The target is ornithine carbamoyltransferase from Burkholderiales.

Target sequence: MSPASRPRPPAPASHRTEEEQALLARAKALQRDAAQLPKPLLGKRLGLMSAAPDSEDAQLFRQAAQELGAHVALIPAATEPLEGDADPLPGVGRLLGRLYDAVECQGLSEAVVNDLAAVARIPIYAGLAGHGHAIFRLARAWQTSAPLIQRRHWLVQATLLATLS

Starting nanobody, numbered sequentially along its chain: QVQLQESGGGLVQAGGSLRLSCAAAGRVFSLQSIGWFRQAPGKEREFVGTMYWHNGNTYYADSVKGRFIISRDNAKNTVYLQMNSLKPEDTAVYYCAALNTVLLLDEDVNYWGQGTQVTVSS

Co-folded model of the target and the binder:
Amino acid sequence: MSPASRPRPPAPASHRTEEEQALLARAKALQRDAAQLPKPLLGKRLGLMSAAPDSEDAQLFRQAAQELGAHVALIPAATEPLEGDADPLPGVGRLLGRLYDAVECQGLSEAVVNDLAAVARIPIYAGLAGHGHAIFRLARAWQTSAPLIQRRHWLVQATLLATLS
Amino acid sequence: QVQLQESGGGLVQAGGSLRLSCAAAGRVFSLQSIGWFRQAPGKEREFVGTMYWHNGNTYYADSVKGRFIISRDNAKNTVYLQMNSLKPEDTAVYYCAALNTVLLLDEDVNYWGQGTQVTVSS
Repeated sequence: MSPASRPRPPAPASHRTEEEQALLARAKALQRDAAQLPKPLLGKRLGLMSAAPDSEDAQLFRQAAQELGAHVALIPAATEPLEGDADPLPGVGRLLGRLYDAVECQGLSEAVVNDLAAVARIPIYAGLAGHGHAIFRLARAWQTSAPLIQRRHWLVQATLLATLS
Repeated sequence: QVQLQESGGGLVQAGGSLRLSCAAAGRVFSLQSIGWFRQAPGKEREFVGTMYWHNGNTYYADSVKGRFIISRDNAKNTVYLQMNSLKPEDTAVYYCAALNTVLLLDEDVNYWGQGTQVTVSS
């Protein structure tokens, strides 16, 4: 009998709603006060590691972070080993942690993102501004007249503020 | 790749306090969130609260908000659950849980502790 055979509990809807409500409350405050927002991420350096830096998801991340005052640097998504180098990921991950306060990864596998995160000692996001992230579903469920792209923008910002400030 | 070890469970009188610990070892910086669940006899396991790993920000279930406090000892990679004003309905096995994502959503828990029993007598 495997010791891991106990099923994990489903997250109760009311508790997931509480986490979602907290994030939505911050996003609604951003919607209300965006033009008057002091630059809360001024002095922060964020990396954007994307295979498609001109994509909508990459531009969304960059614009959301820059509006909060962060500097966003594009990072090549190349993690191919050099000849004779068996695994470049630990070196890349440590370098990211020295250079950035956080990094958004788009178009990389979950395993690669987790390997980078293991050594970087900073938040490493797995497609925060992408269609596969839980905040995308939250943006779709948000009852407001604002376009979906703008709801996604505010939820990316809310998440950056929750994890960086 | 991350190992979680709970401690601090036990028997306590209603109105009392208890502090649970969750020590994390291994690749702890791959985590984005760490938190607590509980399961009472005959009930489904329920969310208690979570903390983002890198900055320490917390969120709580309504049933424990204001009574329970999650904190962290950065030097020890240990997360605590301070439980105050305990009630008999807080009786449960408490589980530490850790995630590679910033939101504690369905199907996302990556690592579980073994659980520690908390019993609140009236």

All structures and binding effects here are computed predictions, not measurements.

What does p.Tyr52Phe do in the nanobody's CDR2 loop? Tyr52 rests against the target's Ala162 and Thr163. The variant is expected to be a far weaker binder, so the starting design remains the running best. The model finds no reliable placement for it, suggesting that the ring alone cannot stand in for tyrosine with its hydroxyl.

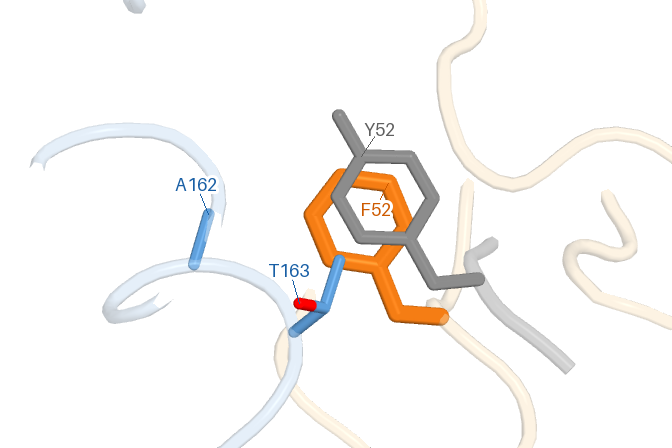
The p.Tyr52Phe swap, with the old side chain in gray, the new one in orange, and target Ala162 and Thr163 in blue. Only one of the repeated predictions is pictured each time, with dashes for its possible hydrogen bonds; some don't hold up in repeat predictions, and the text doesn't count them.

How about p.Glu107Tyr in CDR3, where the glutamate has no steady partner on the target? This swap is expected to enhance affinity and joins the running best. Tyr107 lies against target Ala11 and Arg16 and hydrogen-bonds to the latter. Binder Phe37, Leu103 and Leu104 pick up target Pro12, Glu19 and His15, respectively, while Asn100 loses its packing against target Asn114. A broader hold on the target's N-terminal stretch probably helps in this pose.

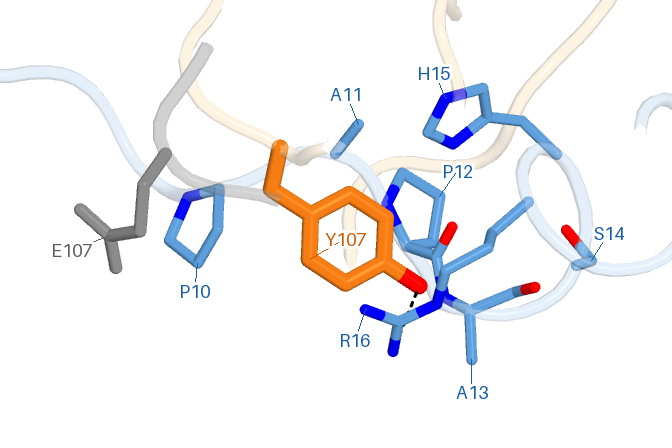
The p.Glu107Tyr swap beside the target stretch from Pro10 to Arg16.

What if p.Tyr52Arg, p.Asn100Arg and p.Leu104Tyr come together? In the running best, Tyr52 now also hydrogen-bonds to target Glu19. In CDR3, Asn100 grazes target Asn114, while Leu104 touches target His15 and hydrogen-bonds through its backbone to His15 and Glu19. By the model, the trio is far less likely to bind. No dependable complex emerges, and no single swap can be blamed.

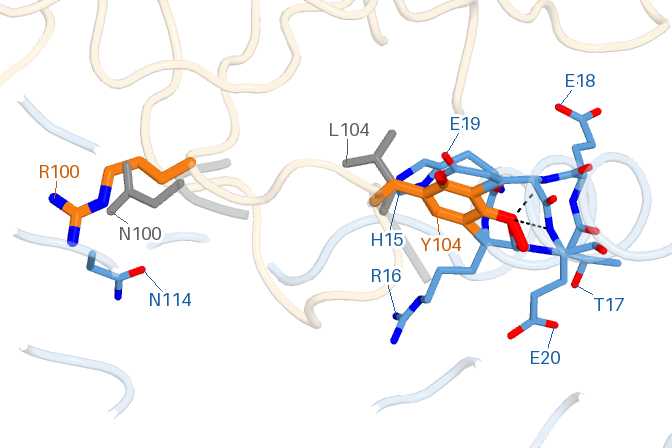
The p.Leu104Tyr and p.Asn100Arg swaps with target His15, Glu19 and Asn114.

What happens with p.Gln32Leu in CDR1? Gln32 sits against Ile124, in a target strand, and hydrogen-bonds to its backbone. This variant is predicted to bind far more weakly, and its placement is uncertain. Leucine cannot make that hydrogen bond, which may matter with the rest of the interface as it stands in this round.

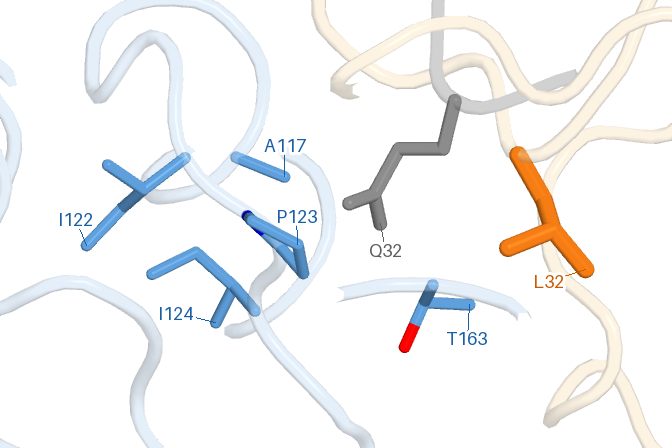
The p.Gln32Leu swap near target Ile122, Pro123 and Ile124.

How does p.Tyr52His fare, replacing the tyrosine that meets target Glu19, Ala162 and Thr163? It is inferior by the score. His52 only brushes Glu19. Although aromatic and polar, histidine is shorter and probably cannot supply the same hydrogen bond and packing together.

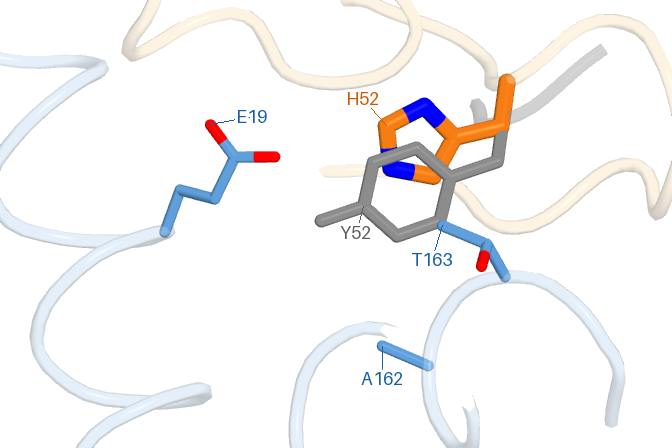
The p.Tyr52His swap with target Glu19, Ala162 and Thr163.

What about p.Asn57Leu in CDR2? Asn57 hydrogen-bonds to the backbone of Ala162 and Ser165 at the target's C-terminus. The swap is expected to reduce affinity. Leu57 merely leans on Ala162, and binder Tyr52 loses its Glu19 bond and Ala162 contact. Gains elsewhere, including a salt bridge from binder Lys65 to target Glu18, apparently do not repay the missing hydrogen bonds.

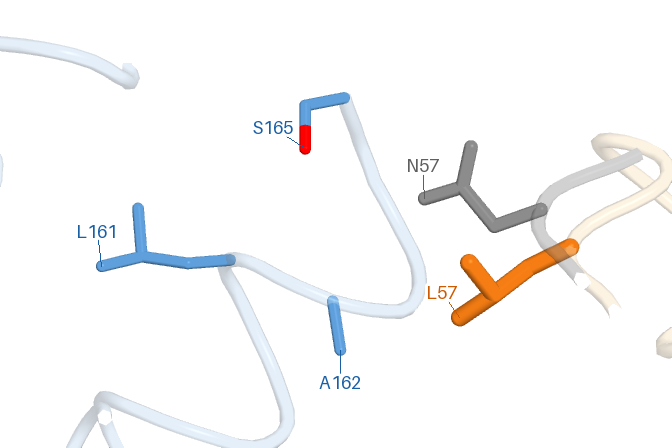
The p.Asn57Leu swap beside target Leu161, Ala162 and Ser165.

Where does p.Tyr52Met lead? The outgoing tyrosine links target Glu19 with Ala162 and Thr163. The result is expected to be a much weaker binder, and the model cannot place it with confidence. Methionine is hydrophobic but flexible, with neither ring nor hydroxyl, which plausibly leaves this site poorly anchored.

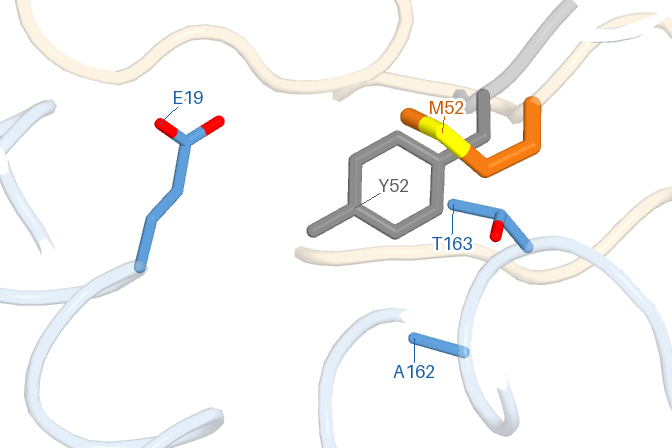
The p.Tyr52Met swap with target Glu19, Ala162 and Thr163.

What comes of p.Leu99Thr, at a CDR3 position with no lasting target contact? The variant is predicted to bind far more tightly and becomes the running best. Thr99 has no lasting contact either, but the nanobody shifts. Its Arg27 now hydrogen-bonds to the backbone of target Asn114 and lies along Asp115 and Ala118, while its Ser30 and Phe37 give up contacts. The effect may be indirect, through loop shape, since contacts at position 99 do not explain it.

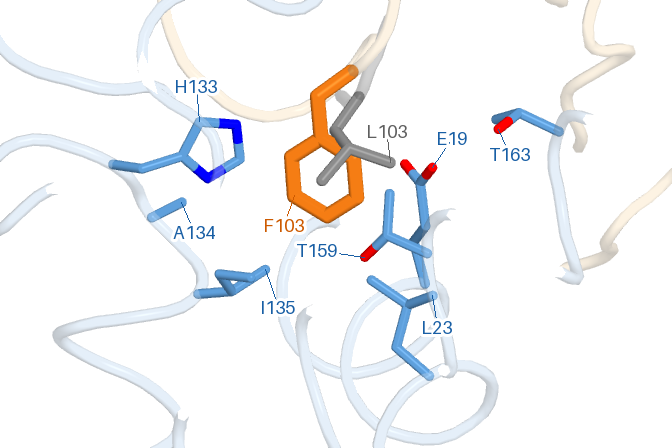
The p.Leu103Phe swap among target Glu19, Leu23, Ile135 and Thr159.

That Leu103 swap belongs just before the threonine round, so how does p.Leu103Phe compare with the running best of that point, which still has Leu99? There, Leu103 in CDR3 nestles against target Glu19, Leu23 and Thr159. The phenylalanine version is less likely to bind, by the model, and is not carried forward. Phe103 only skims Glu19 and Leu23, and binder Leu104 loses its packing against target His15. The rigid ring seems to fit less well than branched leucine. Later rounds build on the design with Leu103 and Thr99.

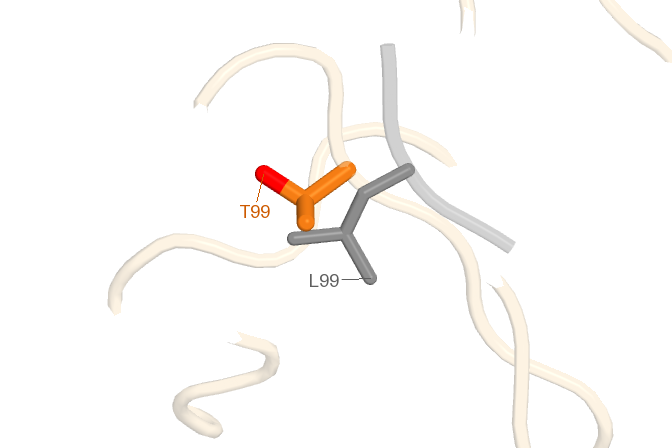
The p.Leu99Thr swap, with no target residue close enough to be drawn.

What do p.Asp106Glu, p.Tyr107Glu and p.Asp108Glu do together in CDR3? Asp106 grazes target Arg8, Tyr107 now rests on that same arginine, and Asp108 forms a salt bridge with target Arg137. The combination is superior by the score, and all three swaps enter the running best. Glu106 has no steady contact, Glu107 just reaches Arg137, and Glu108 keeps the bridge while adding contact with target Ala134. Its longer side chain may suit this helix, though the round does not isolate it.

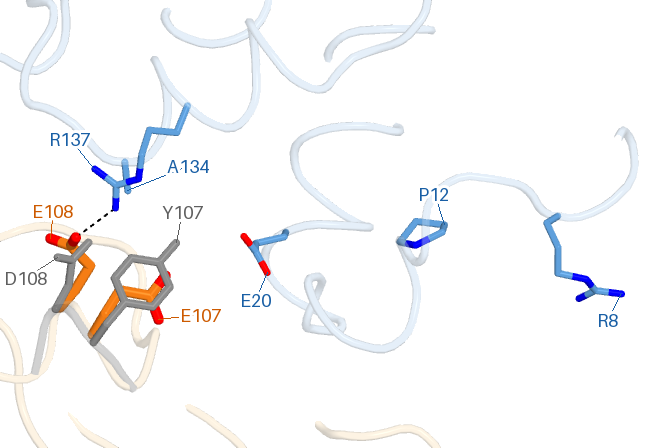
The p.Tyr107Glu and p.Asp108Glu swaps with target Arg8, Ala134 and Arg137.

How does p.Tyr52Gln compare? Tyr52 hydrogen-bonds to target Glu19 and presses against it, Ala162 and Thr163. The swap is expected to reduce affinity sharply. Gln52 retains only Thr163, and the pose moves, costing binder Arg27 its hydrogen bond to target Asn114 and its packing along Asp115 and Ala118. Polarity alone appears insufficient at position 52.

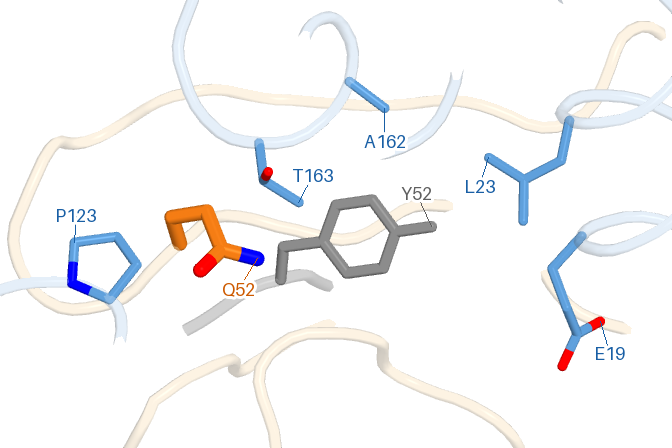
The p.Tyr52Gln swap near target Glu19, Ala162 and Thr163.

What follows from p.Tyr52His, p.Asn55Glu and p.Leu105Tyr? Tyr52 holds target Glu19, Ala162 and Thr163. Nearby in CDR2, Asn55 hydrogen-bonds to the backbone of the latter two, while Leu105 in CDR3 touches target Glu20. This design is far less likely to bind, by the model, and has no trustworthy pose. Histidine was unfavorable alone, and glutamate cannot donate hydrogen bonds as asparagine does, but each swap's share is unknown.

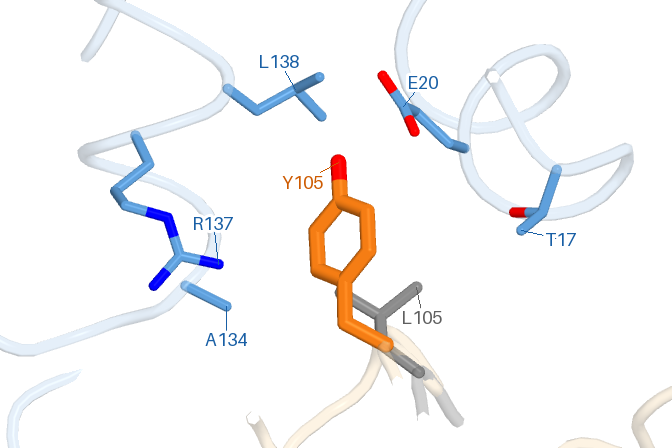
The p.Leu105Tyr swap near target Thr17, Glu20 and Arg137.

And p.Phe29Val with p.Tyr52Leu and p.Asn55Thr? Phe29 in CDR1 covers target Ala118 and Arg121, while Tyr52 and Asn55 engage target Ala162 and Thr163, the tyrosine also bonding to Glu19. The variant is predicted to bind much more weakly. In a shifted pose, Val29 touches target Ala118, Leu52 meets Thr163, and Thr55 meets Pro123. The lost CDR2 hydrogen bonds are a plausible cause, although the swaps cannot be separated.

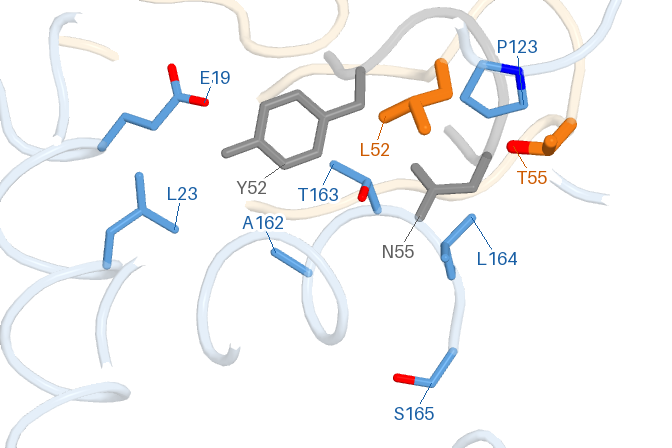
The p.Tyr52Leu and p.Asn55Thr swaps with target Glu19, Pro123, Ala162 and Thr163.

What if p.Phe29Val accompanies p.Gln32Leu and p.Leu105Ser instead? Phe29 contacts target Ala118 and Arg121, Gln32 bonds to the backbone of target Ile124, and Leu105 touches target Glu20. Predicted affinity is about the same, and the running best stays. Val29 keeps both partners, Leu32 settles against target Pro123, and Ser105 lightly brushes target Thr17 and Glu20. The earlier cost of p.Gln32Leu therefore seems to depend on the surrounding sequence.

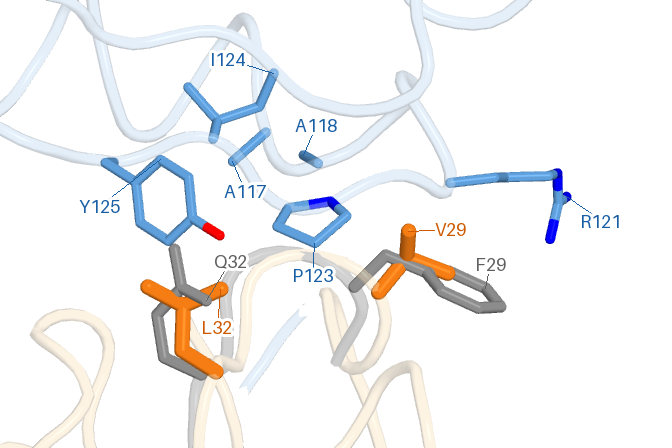
The p.Phe29Val and p.Gln32Leu swaps with target Ala118, Arg121, Pro123 and Ile124.

How do p.Phe29Arg, p.Tyr52Trp and p.Leu104Ser play out? Phe29 lies on target Ala118 and Arg121, Tyr52 spans target Glu19, Ala162 and Thr163, and Leu104's backbone bonds to Glu19. By the score, this design is far inferior, and no convincing complex forms. Tryptophan may fit the tyrosine site poorly, and Arg29 could repel target Arg121, but neither idea is tested alone.

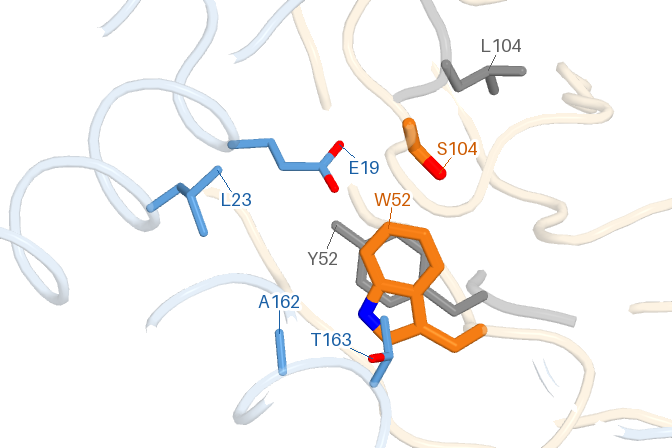
The p.Tyr52Trp and p.Leu104Ser swaps with target Glu19, Leu23, Ala162 and Thr163.

What does p.Leu103Arg change? Leu103 now sits against target Glu19, Leu23 and Ile135. The variant is expected to be a far weaker binder. Arg103 makes only glancing contact with Glu19 and Leu23, and the pose shifts, loosening binder Arg27's hold. Despite the nearby glutamate, this largely hydrophobic site seems to prefer a compact, uncharged side chain.

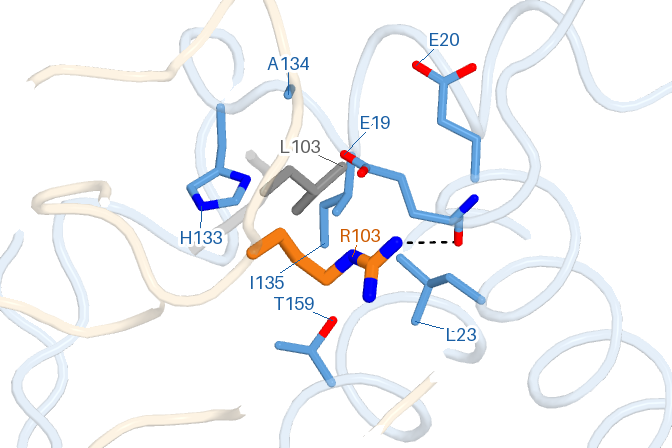
The p.Leu103Arg swap among target Glu19, Leu23 and Ile135.

The overall best carries p.Leu99Thr, p.Asp106Glu and p.Asp108Glu, with position 107 back at its original glutamate. It is predicted to bind far more tightly than the starting design, with a confidently modeled interface.

Final sequence: QVQLQESGGGLVQAGGSLRLSCAAAGRVFSLQSIGWFRQAPGKEREFVGTMYWHNGNTYYADSVKGRFIISRDNAKNTVYLQMNSLKPEDTAVYYCAATNTVLLLEEEVNYWGQGTQVTVSS

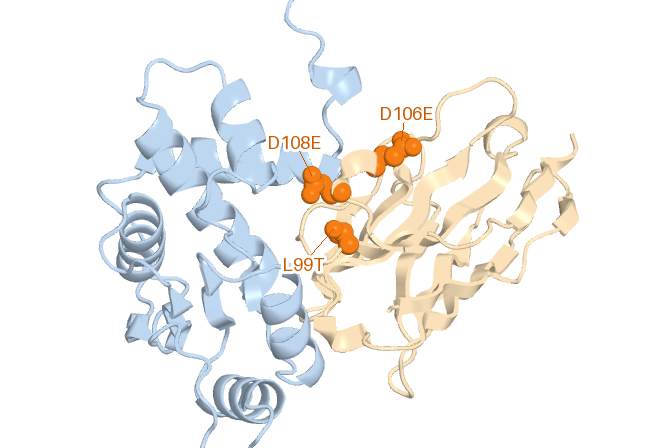
The whole final complex, with the target in pale blue, the binder in pale orange, and side chains that differ from the start as orange spheres.

For this target, the predictions most consistently favor tyrosine at binder position 52, hydrogen-bonding to target Glu19 while packing against Ala162 and Thr163. Every design that replaces it fares worse. They also favor hydrogen-bonding asparagine at 57, and probably 55, facing the target's C-terminal backbone, and leucine at 103 against target Leu23 and Ile135.

Around that core, the predictions favor threonine at 99, in a pose that lays binder Arg27 along target Asn114, Asp115 and Ala118, and an acidic CDR3 stretch with Glu108 paired to target Arg137. Binder positions 29, 32 and 105 tolerate change in one combination. The swaps to avoid are replacements of Tyr52, leucine at 57, phenylalanine or arginine at 103 and, less certainly, leucine at 32 on its own.